Side-chain replacements in a minibinder for a cyanobacterial Hfq-related protein

The starting design is a 90-residue minibinder that sets two helices against an Hfq-related domain-containing protein from Cyanophyceae.

Target, possibly one domain of the protein: MATTDFNTSLPSIRQVQTWIKQKPTVEFKLVTGDLIIGQVFWQDHNCVCIVDSNNEQIIVWKLAIVYMKSRSEAVLERGLIPREASVEVANID

Starting design: SISIAEEAEFSVDLAESNIDIARRVLRNGVPENQVESIRGILQELERQLARLQREVSGGDREARRLIRQLRRAIAELQRLFRRLERALAQ

Predicted complex (target, then binder):
Amino acid sequence: MATTDFNTSLPSIRQVQTWIKQKPTVEFKLVTGDLIIGQVFWQDHNCVCIVDSNNEQIIVWKLAIVYMKSRSEAVLERGLIPREASVEVANID
Amino acid sequence: SISIAEEAEFSVDLAESNIDIARRVLRNGVPENQVESIRGILQELERQLARLQREVSGGDREARRLIRQLRRAIAELQRLFRRLERALAQ
Repeated sequence: MATTDFNTSLPSIRQVQTWIKQKPTVEFKLVTGDLIIGQVFWQDHNCVCIVDSNNEQIIVWKLAIVYMKSRSEAVLERGLIPREASVEVANID
Repeated sequence: SISIAEEAEFSVDLAESNIDIARRVLRNGVPENQVESIRGILQELERQLARLQREVSGGDREARRLIRQLRRAIAELQRLFRRLERALAQ
């Protein structure tokens, strides 16, 4: 099993790559309990790099991620937390 | 399943994203782990180009066009990667 390969057939890698292009605000929940919020800058086989609201880069090991989700249009509720956060990031292809 | 054209388009987007990253890294300083990340993605893109070229049908004009675009993007990323390697060795 080649676990070190960057496999573009994986839906998770495709989803993260879409976020790198579209630059929505995303959340990454870590096994440590930390919640990392920002925009995805790059990824590779082992890591995702997120730029947070302080414009600081945080390199996260993928194995430490419990879940990830987008706040794209949903976070634009303008002062209210929209229930669209329960709407999936990619209801498109 | 995903069509060959859709696969080619994804690979073009991946290559173009990494061209942008490589250019930013060259301007802002070249960390070793960034060079390794780009190396791994370039290797995957080269594998995908080879696979797509084997699988595309001669009648699929859109896929063939995207594969040519992919080849050009990979060539540009290869040039940028060689610059990154030289900068890291300095």

On binder helix 1, Phe10 and Leu14 cover target Phe6, Thr8, Arg14 and Gln17, while the binder's Ile21 and Arg24 reach target Trp42 and Phe41. Helix 2 meets target Phe6, Thr8 and Asp44. Every structure and outcome here comes from computation, with nothing measured at the bench. Each variant is compared with its parent, the best design up to that point.

1. It seems that I21R, placed in the parent, is favorable to predicted binding. Arginine rests against target Trp42 as isoleucine does, but the pose shifts: binder Ile41 gains target Asp44, and binder Glu44 loses contacts with target Thr8. These changes do not clearly explain the gain. I21R is carried forward.

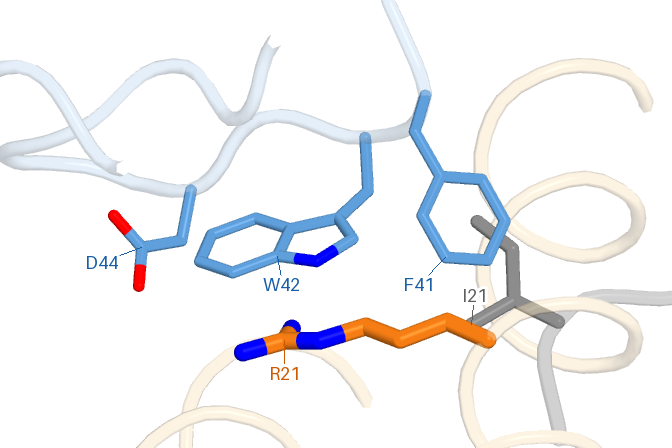
I21R beside target Phe41, Trp42 and Asp44, with the old side chain gray, the new one orange and target residues blue. Dashes in these pictures mark polar contacts in a single prediction; the discussion ignores those that don't recur across predictions.

2. Our model estimates that E7D/R21D/Q48S greatly diminishes binding, and it cannot place the binder reliably. The parent's Glu7 and Gln48 only graze the target, whereas its Arg21 lies against target Trp42. The charge reversal is a reasonable suspect, though this variant does not isolate it.

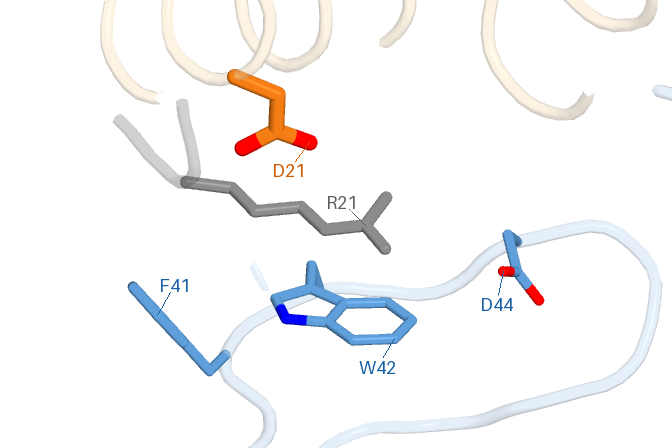
R21D with target Phe41, Trp42 and Asp44.

3. With Q48F included, the binder is expected to outbind the parent. On helix 2, a glutamine that hardly reaches target Thr8 gives way to a ring that meets target Phe6, probably burying more nonpolar surface. Q48F is kept.

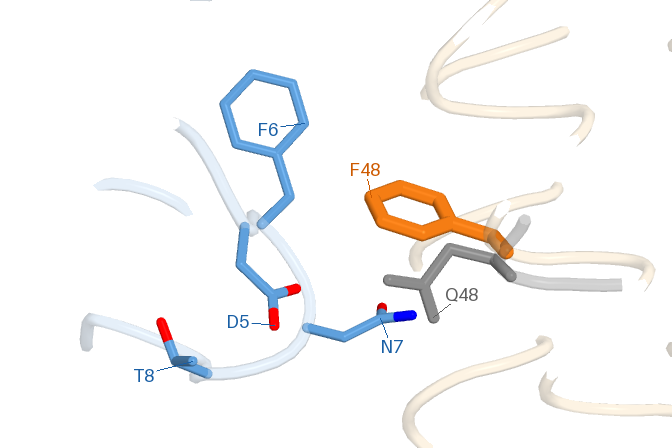
Q48F with target Asp5, Phe6, Asn7 and Thr8.

4. Note on I2L: predicted binding stays about level. In the binder's N-terminal loop, isoleucine skims target Thr8, Ser9 and Arg14. Leucine settles more firmly against that arginine, apparently to little effect, and the parent is unchanged.

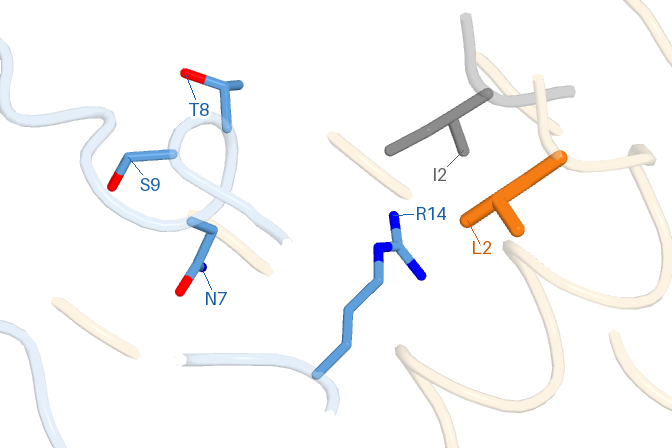
I2L near target Thr8, Ser9 and Arg14.

5. It seems that F48Y is unfavorable to modelled binding. Tyrosine hydrogen-bonds to the backbone of target Phe6 and leans on target Thr8, replacing phenylalanine's nonpolar contact with Phe6. In this parent, the polar bond appears to be a poor exchange.

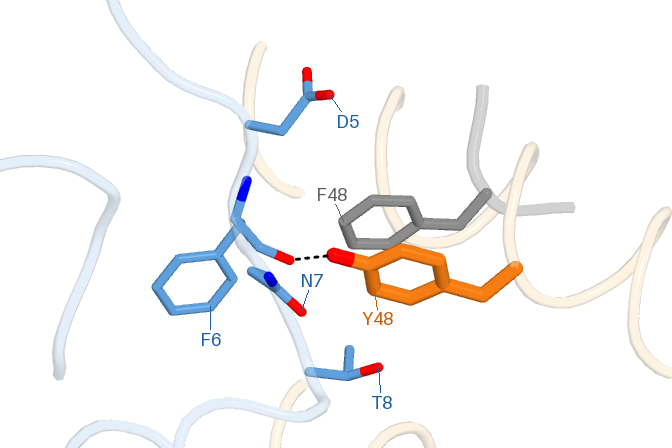
F48Y near target Phe6 and Thr8.

6. Our model estimates that F10S sharply diminishes binding. The helix 1 phenylalanine nestles among target Phe6, Ile13, Arg14 and Gln17, while serine reaches only target Thr8. Binder Ser10 and Ser11 both hydrogen-bond to that threonine, but this presumably cannot make up for the surface the ring covers.

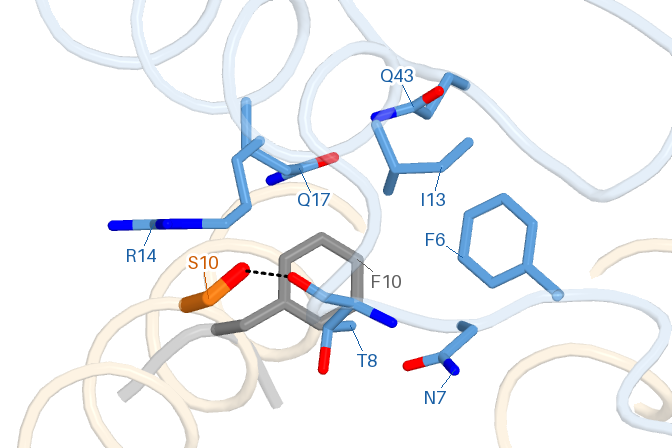
F10S among target Phe6, Thr8, Ile13, Arg14 and Gln17.

7. With E6A/R24M/I41R included, the binder is predicted to track the parent closely. Binder position 6 stays peripheral. Its Met24 keeps arginine's contacts with target Phe41 and Gln57 but lacks the hydrogen bond to Asn55, and its Arg41 keeps target Phe6 but leaves Asp44. A salt bridge forms between binder Arg47 and target Asp5 as another, between binder Arg21 and target Asp44, breaks. Gains and losses may cancel, and the parent stands.

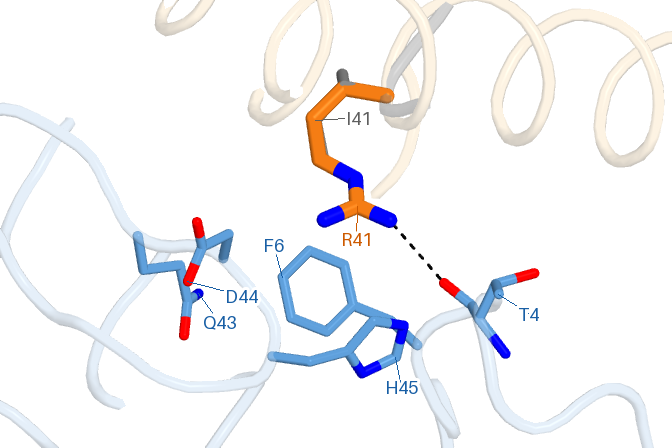
I41R near target Phe6, Asp44 and His45, with the old binder overlaid on the new pose.

8. Note on I2L/S11F/R24Y: predicted binding goes up greatly. Binder Leu2 now lies against target Thr8 and Arg14, and binder Phe11 reaches Thr8 where serine has no lasting contact. The binder's Tyr24 retains target Phe41 and Gln57. New hydrogen bonds join binder Glu7 to target Thr8 and binder Asn18 to the backbone of target Gln43, although binder Phe48 leaves target Phe6. Enclosing the threonine may drive the gain, but no single replacement can take the credit. All three are carried forward.

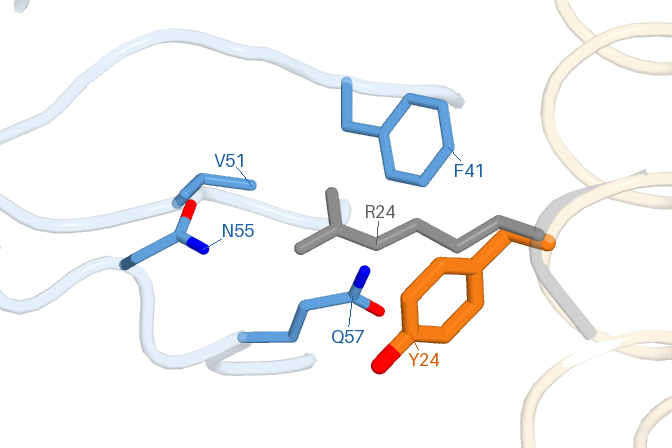
R24Y with target Phe41, Asn55 and Gln57.

9. It seems that L2A/L14M/E44S is highly unfavorable to predicted binding. Binder Ala2 gives up target Thr8 and only brushes Arg14, and binder Met14 keeps target Phe6 but loses Gln17. On helix 2, Ser44 trades glutamate's contacts with target Phe6 and His45 for hydrogen bonds to target Thr4 and Asp5. Lost packing plausibly outweighs removing a negative charge near that aspartate, but the blame cannot be divided.

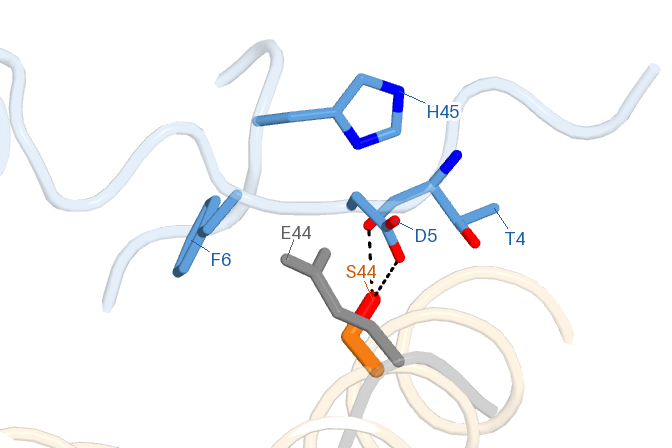
E44S with target Thr4, Asp5, Phe6 and His45.

10. Our model estimates that F10M greatly weakens binding. Methionine holds target Thr8 and Arg14 but misses Phe6, Ile13 and Gln17. Taken with the serine result, this suggests that the site needs the breadth of a ring as well as hydrophobicity.

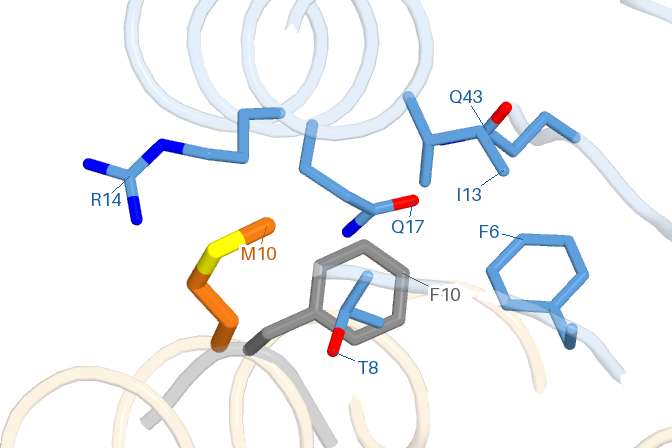
F10M among target Phe6, Thr8, Ile13, Arg14 and Gln17.

11. With I41L included, the binder is expected to roughly match the parent. Both isomers reach from helix 2 to target Phe6, Asp44 and His45, so the position of the branch seems unimportant. The parent keeps isoleucine.

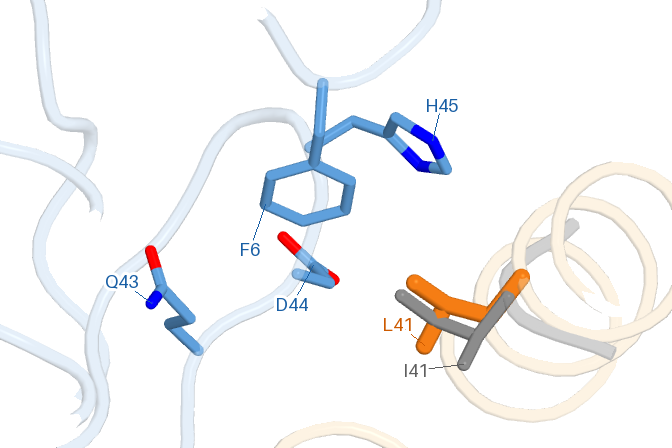
I41L with target Phe6, Asp44 and His45.

12. Note on L2M/E36N/I41Q: computed binding drops steeply. Binder Met2 preserves leucine's contacts, and binder position 36 loses only a faint touch on target Met1. The binder's Gln41 abandons target Phe6, Asp44 and His45 to hydrogen-bond with the backbone of target Gln43, which binder Asn18 releases. I41Q is thus the likeliest cause, though it is not tested alone.

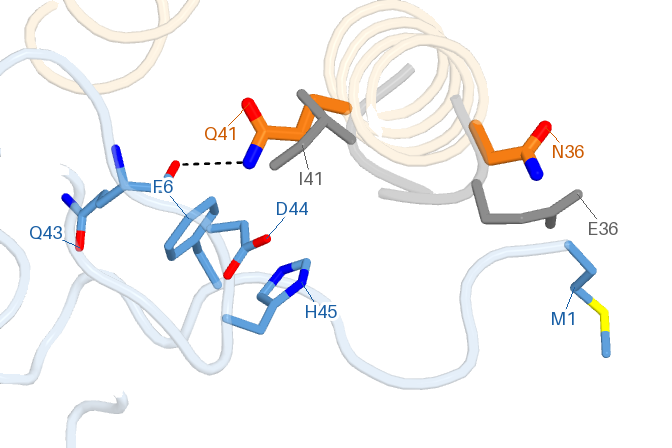
I41Q/E36N with target Met1, Phe6, Gln43, Asp44 and His45.

13. It seems that R21E is strongly unfavorable to modelled binding. The parent's arginine lies along target Trp42 and forms a salt bridge with Asp44. With glutamate no dependable arrangement emerges, so repulsion from that aspartate is only an inference, but it fits the earlier variant containing R21D.

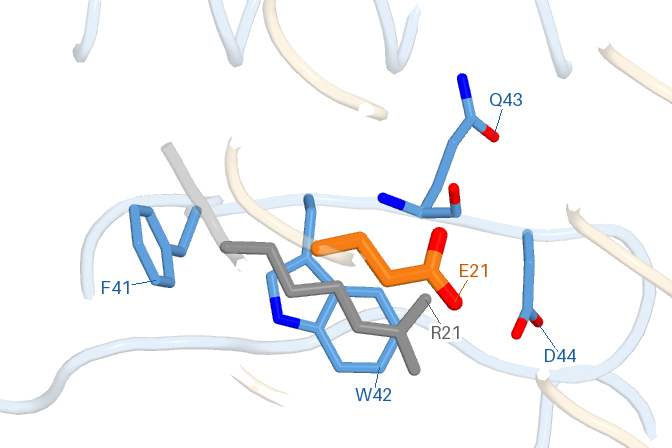
R21E near target Trp42, Gln43 and Asp44.

14. Our model estimates that R21Y severely diminishes binding, again leaving the binder's placement uncertain. Tyrosine could in principle stack on target Trp42, but offers no charge to target Asp44. Arginine may outdo isoleucine, glutamate and tyrosine because it can serve both neighbors.

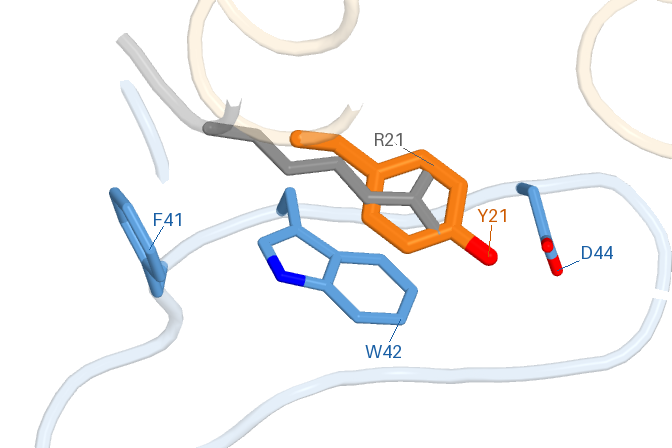
R21Y near target Phe41, Trp42 and Asp44.

15. With L14F included, the binder is predicted to fall far short of the parent. The helix 1 ring keeps target Phe6 and Gln17 and adds Gln43. However, binder Asp13, Asn18 and Ile41 lose contacts with target Gln17, Gln43 and Phe6, respectively, suggesting that the extra bulk displaces its neighbors.

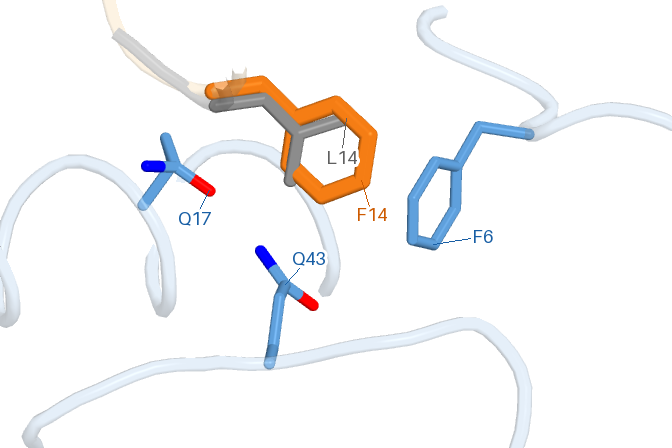
L14F with target Phe6, Gln17 and Gln43.

16. Note on F48Q: predicted binding stays about where it is. In this parent, Phe48 no longer has a consistent target partner, and glutamine merely brushes target Asp5. That may be why undoing an earlier gain costs so little. Phenylalanine remains.

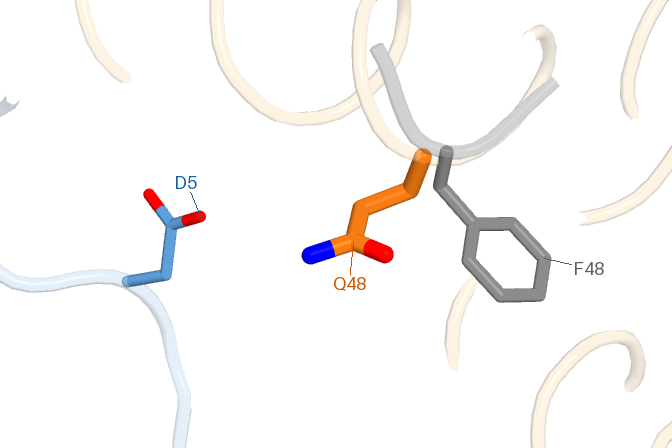
F48Q near target Asp5.

17. It seems that Y24D is largely inconsequential for predicted binding. Aspartate on helix 1 still touches target Phe41 and swaps packing against target Gln57 for a hydrogen bond to it. The ring appears dispensable, though the parent retains it.

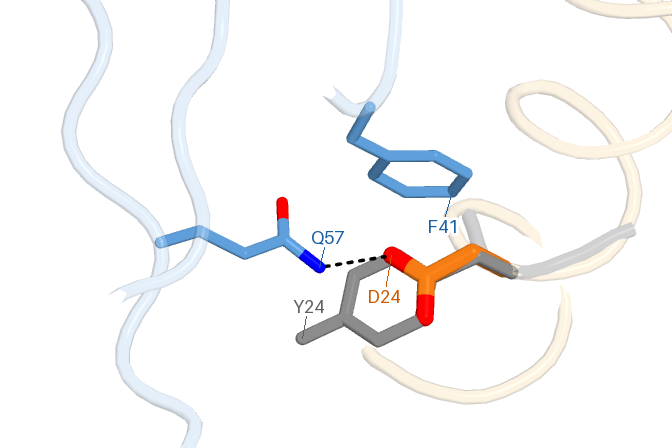
Y24D with target Phe41 and Gln57.

18. Our model estimates that R47Y greatly reduces binding. The salt bridge from helix 2 to target Asp5 disappears, and tyrosine finds no stable partner. Binder Glu7, Phe10 and Asn18 also lose contacts, so the charge pair may help seat the whole interface. The parent stands.

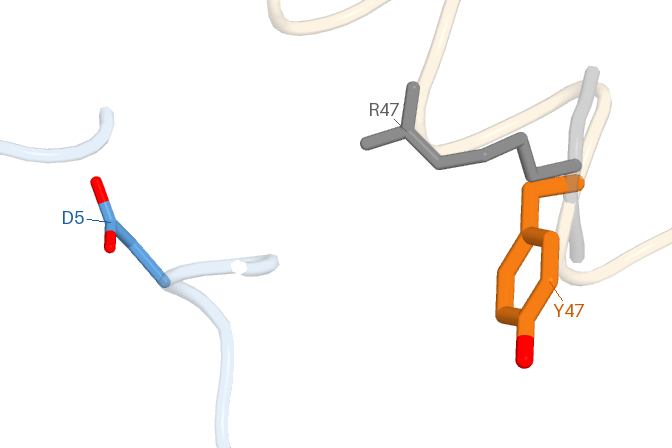
R47Y near target Asp5.

The best design overall is variant 8, which carries I2L/S11F/I21R/R24Y/Q48F relative to the start. Its interface is modelled with confidence, and it is predicted to bind far better than the starting design.

Final design: SLSIAEEAEFFVDLAESNIDRARYVLRNGVPENQVESIRGILQELERFLARLQREVSGGDREARRLIRQLRRAIAELQRLFRRLERALAQ

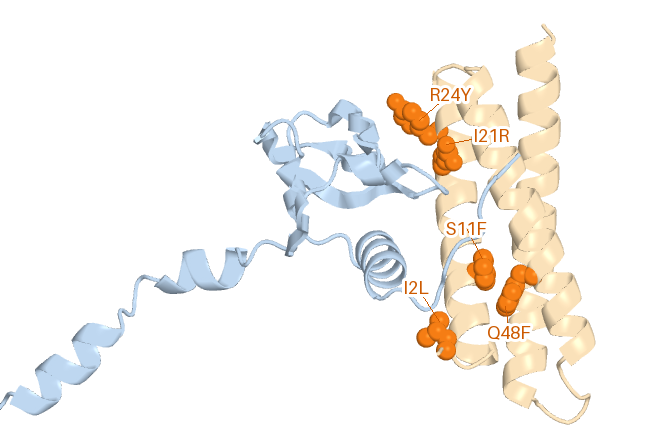
The whole final complex, with the target pale blue, the binder pale orange and side chains that differ from the start as orange spheres.

For this target, the predictions favor a closely fitted nonpolar center around target Phe6: phenylalanine at binder position 10, leucine at 14, and isoleucine or leucine at 41. They also favor arginines at binder positions 21 and 47, the first meeting target Trp42 and Asp44, the second pairing with target Asp5. Binder Leu2 and Phe11, which cover target Thr8, are favored as part of a group with binder Tyr24, although position 24 tolerates quite different chemistry. Binder Phe48 appears helpful only when it reaches target Phe6.

The predictions disfavor smaller, nonaromatic side chains at binder position 10, a bulky ring at 14, an acid or tyrosine at 21, tyrosine at 47 or 48, and possibly glutamine at 41. At the center of this interface, a new hydrogen bond is not expected to repay the loss of good nonpolar contact.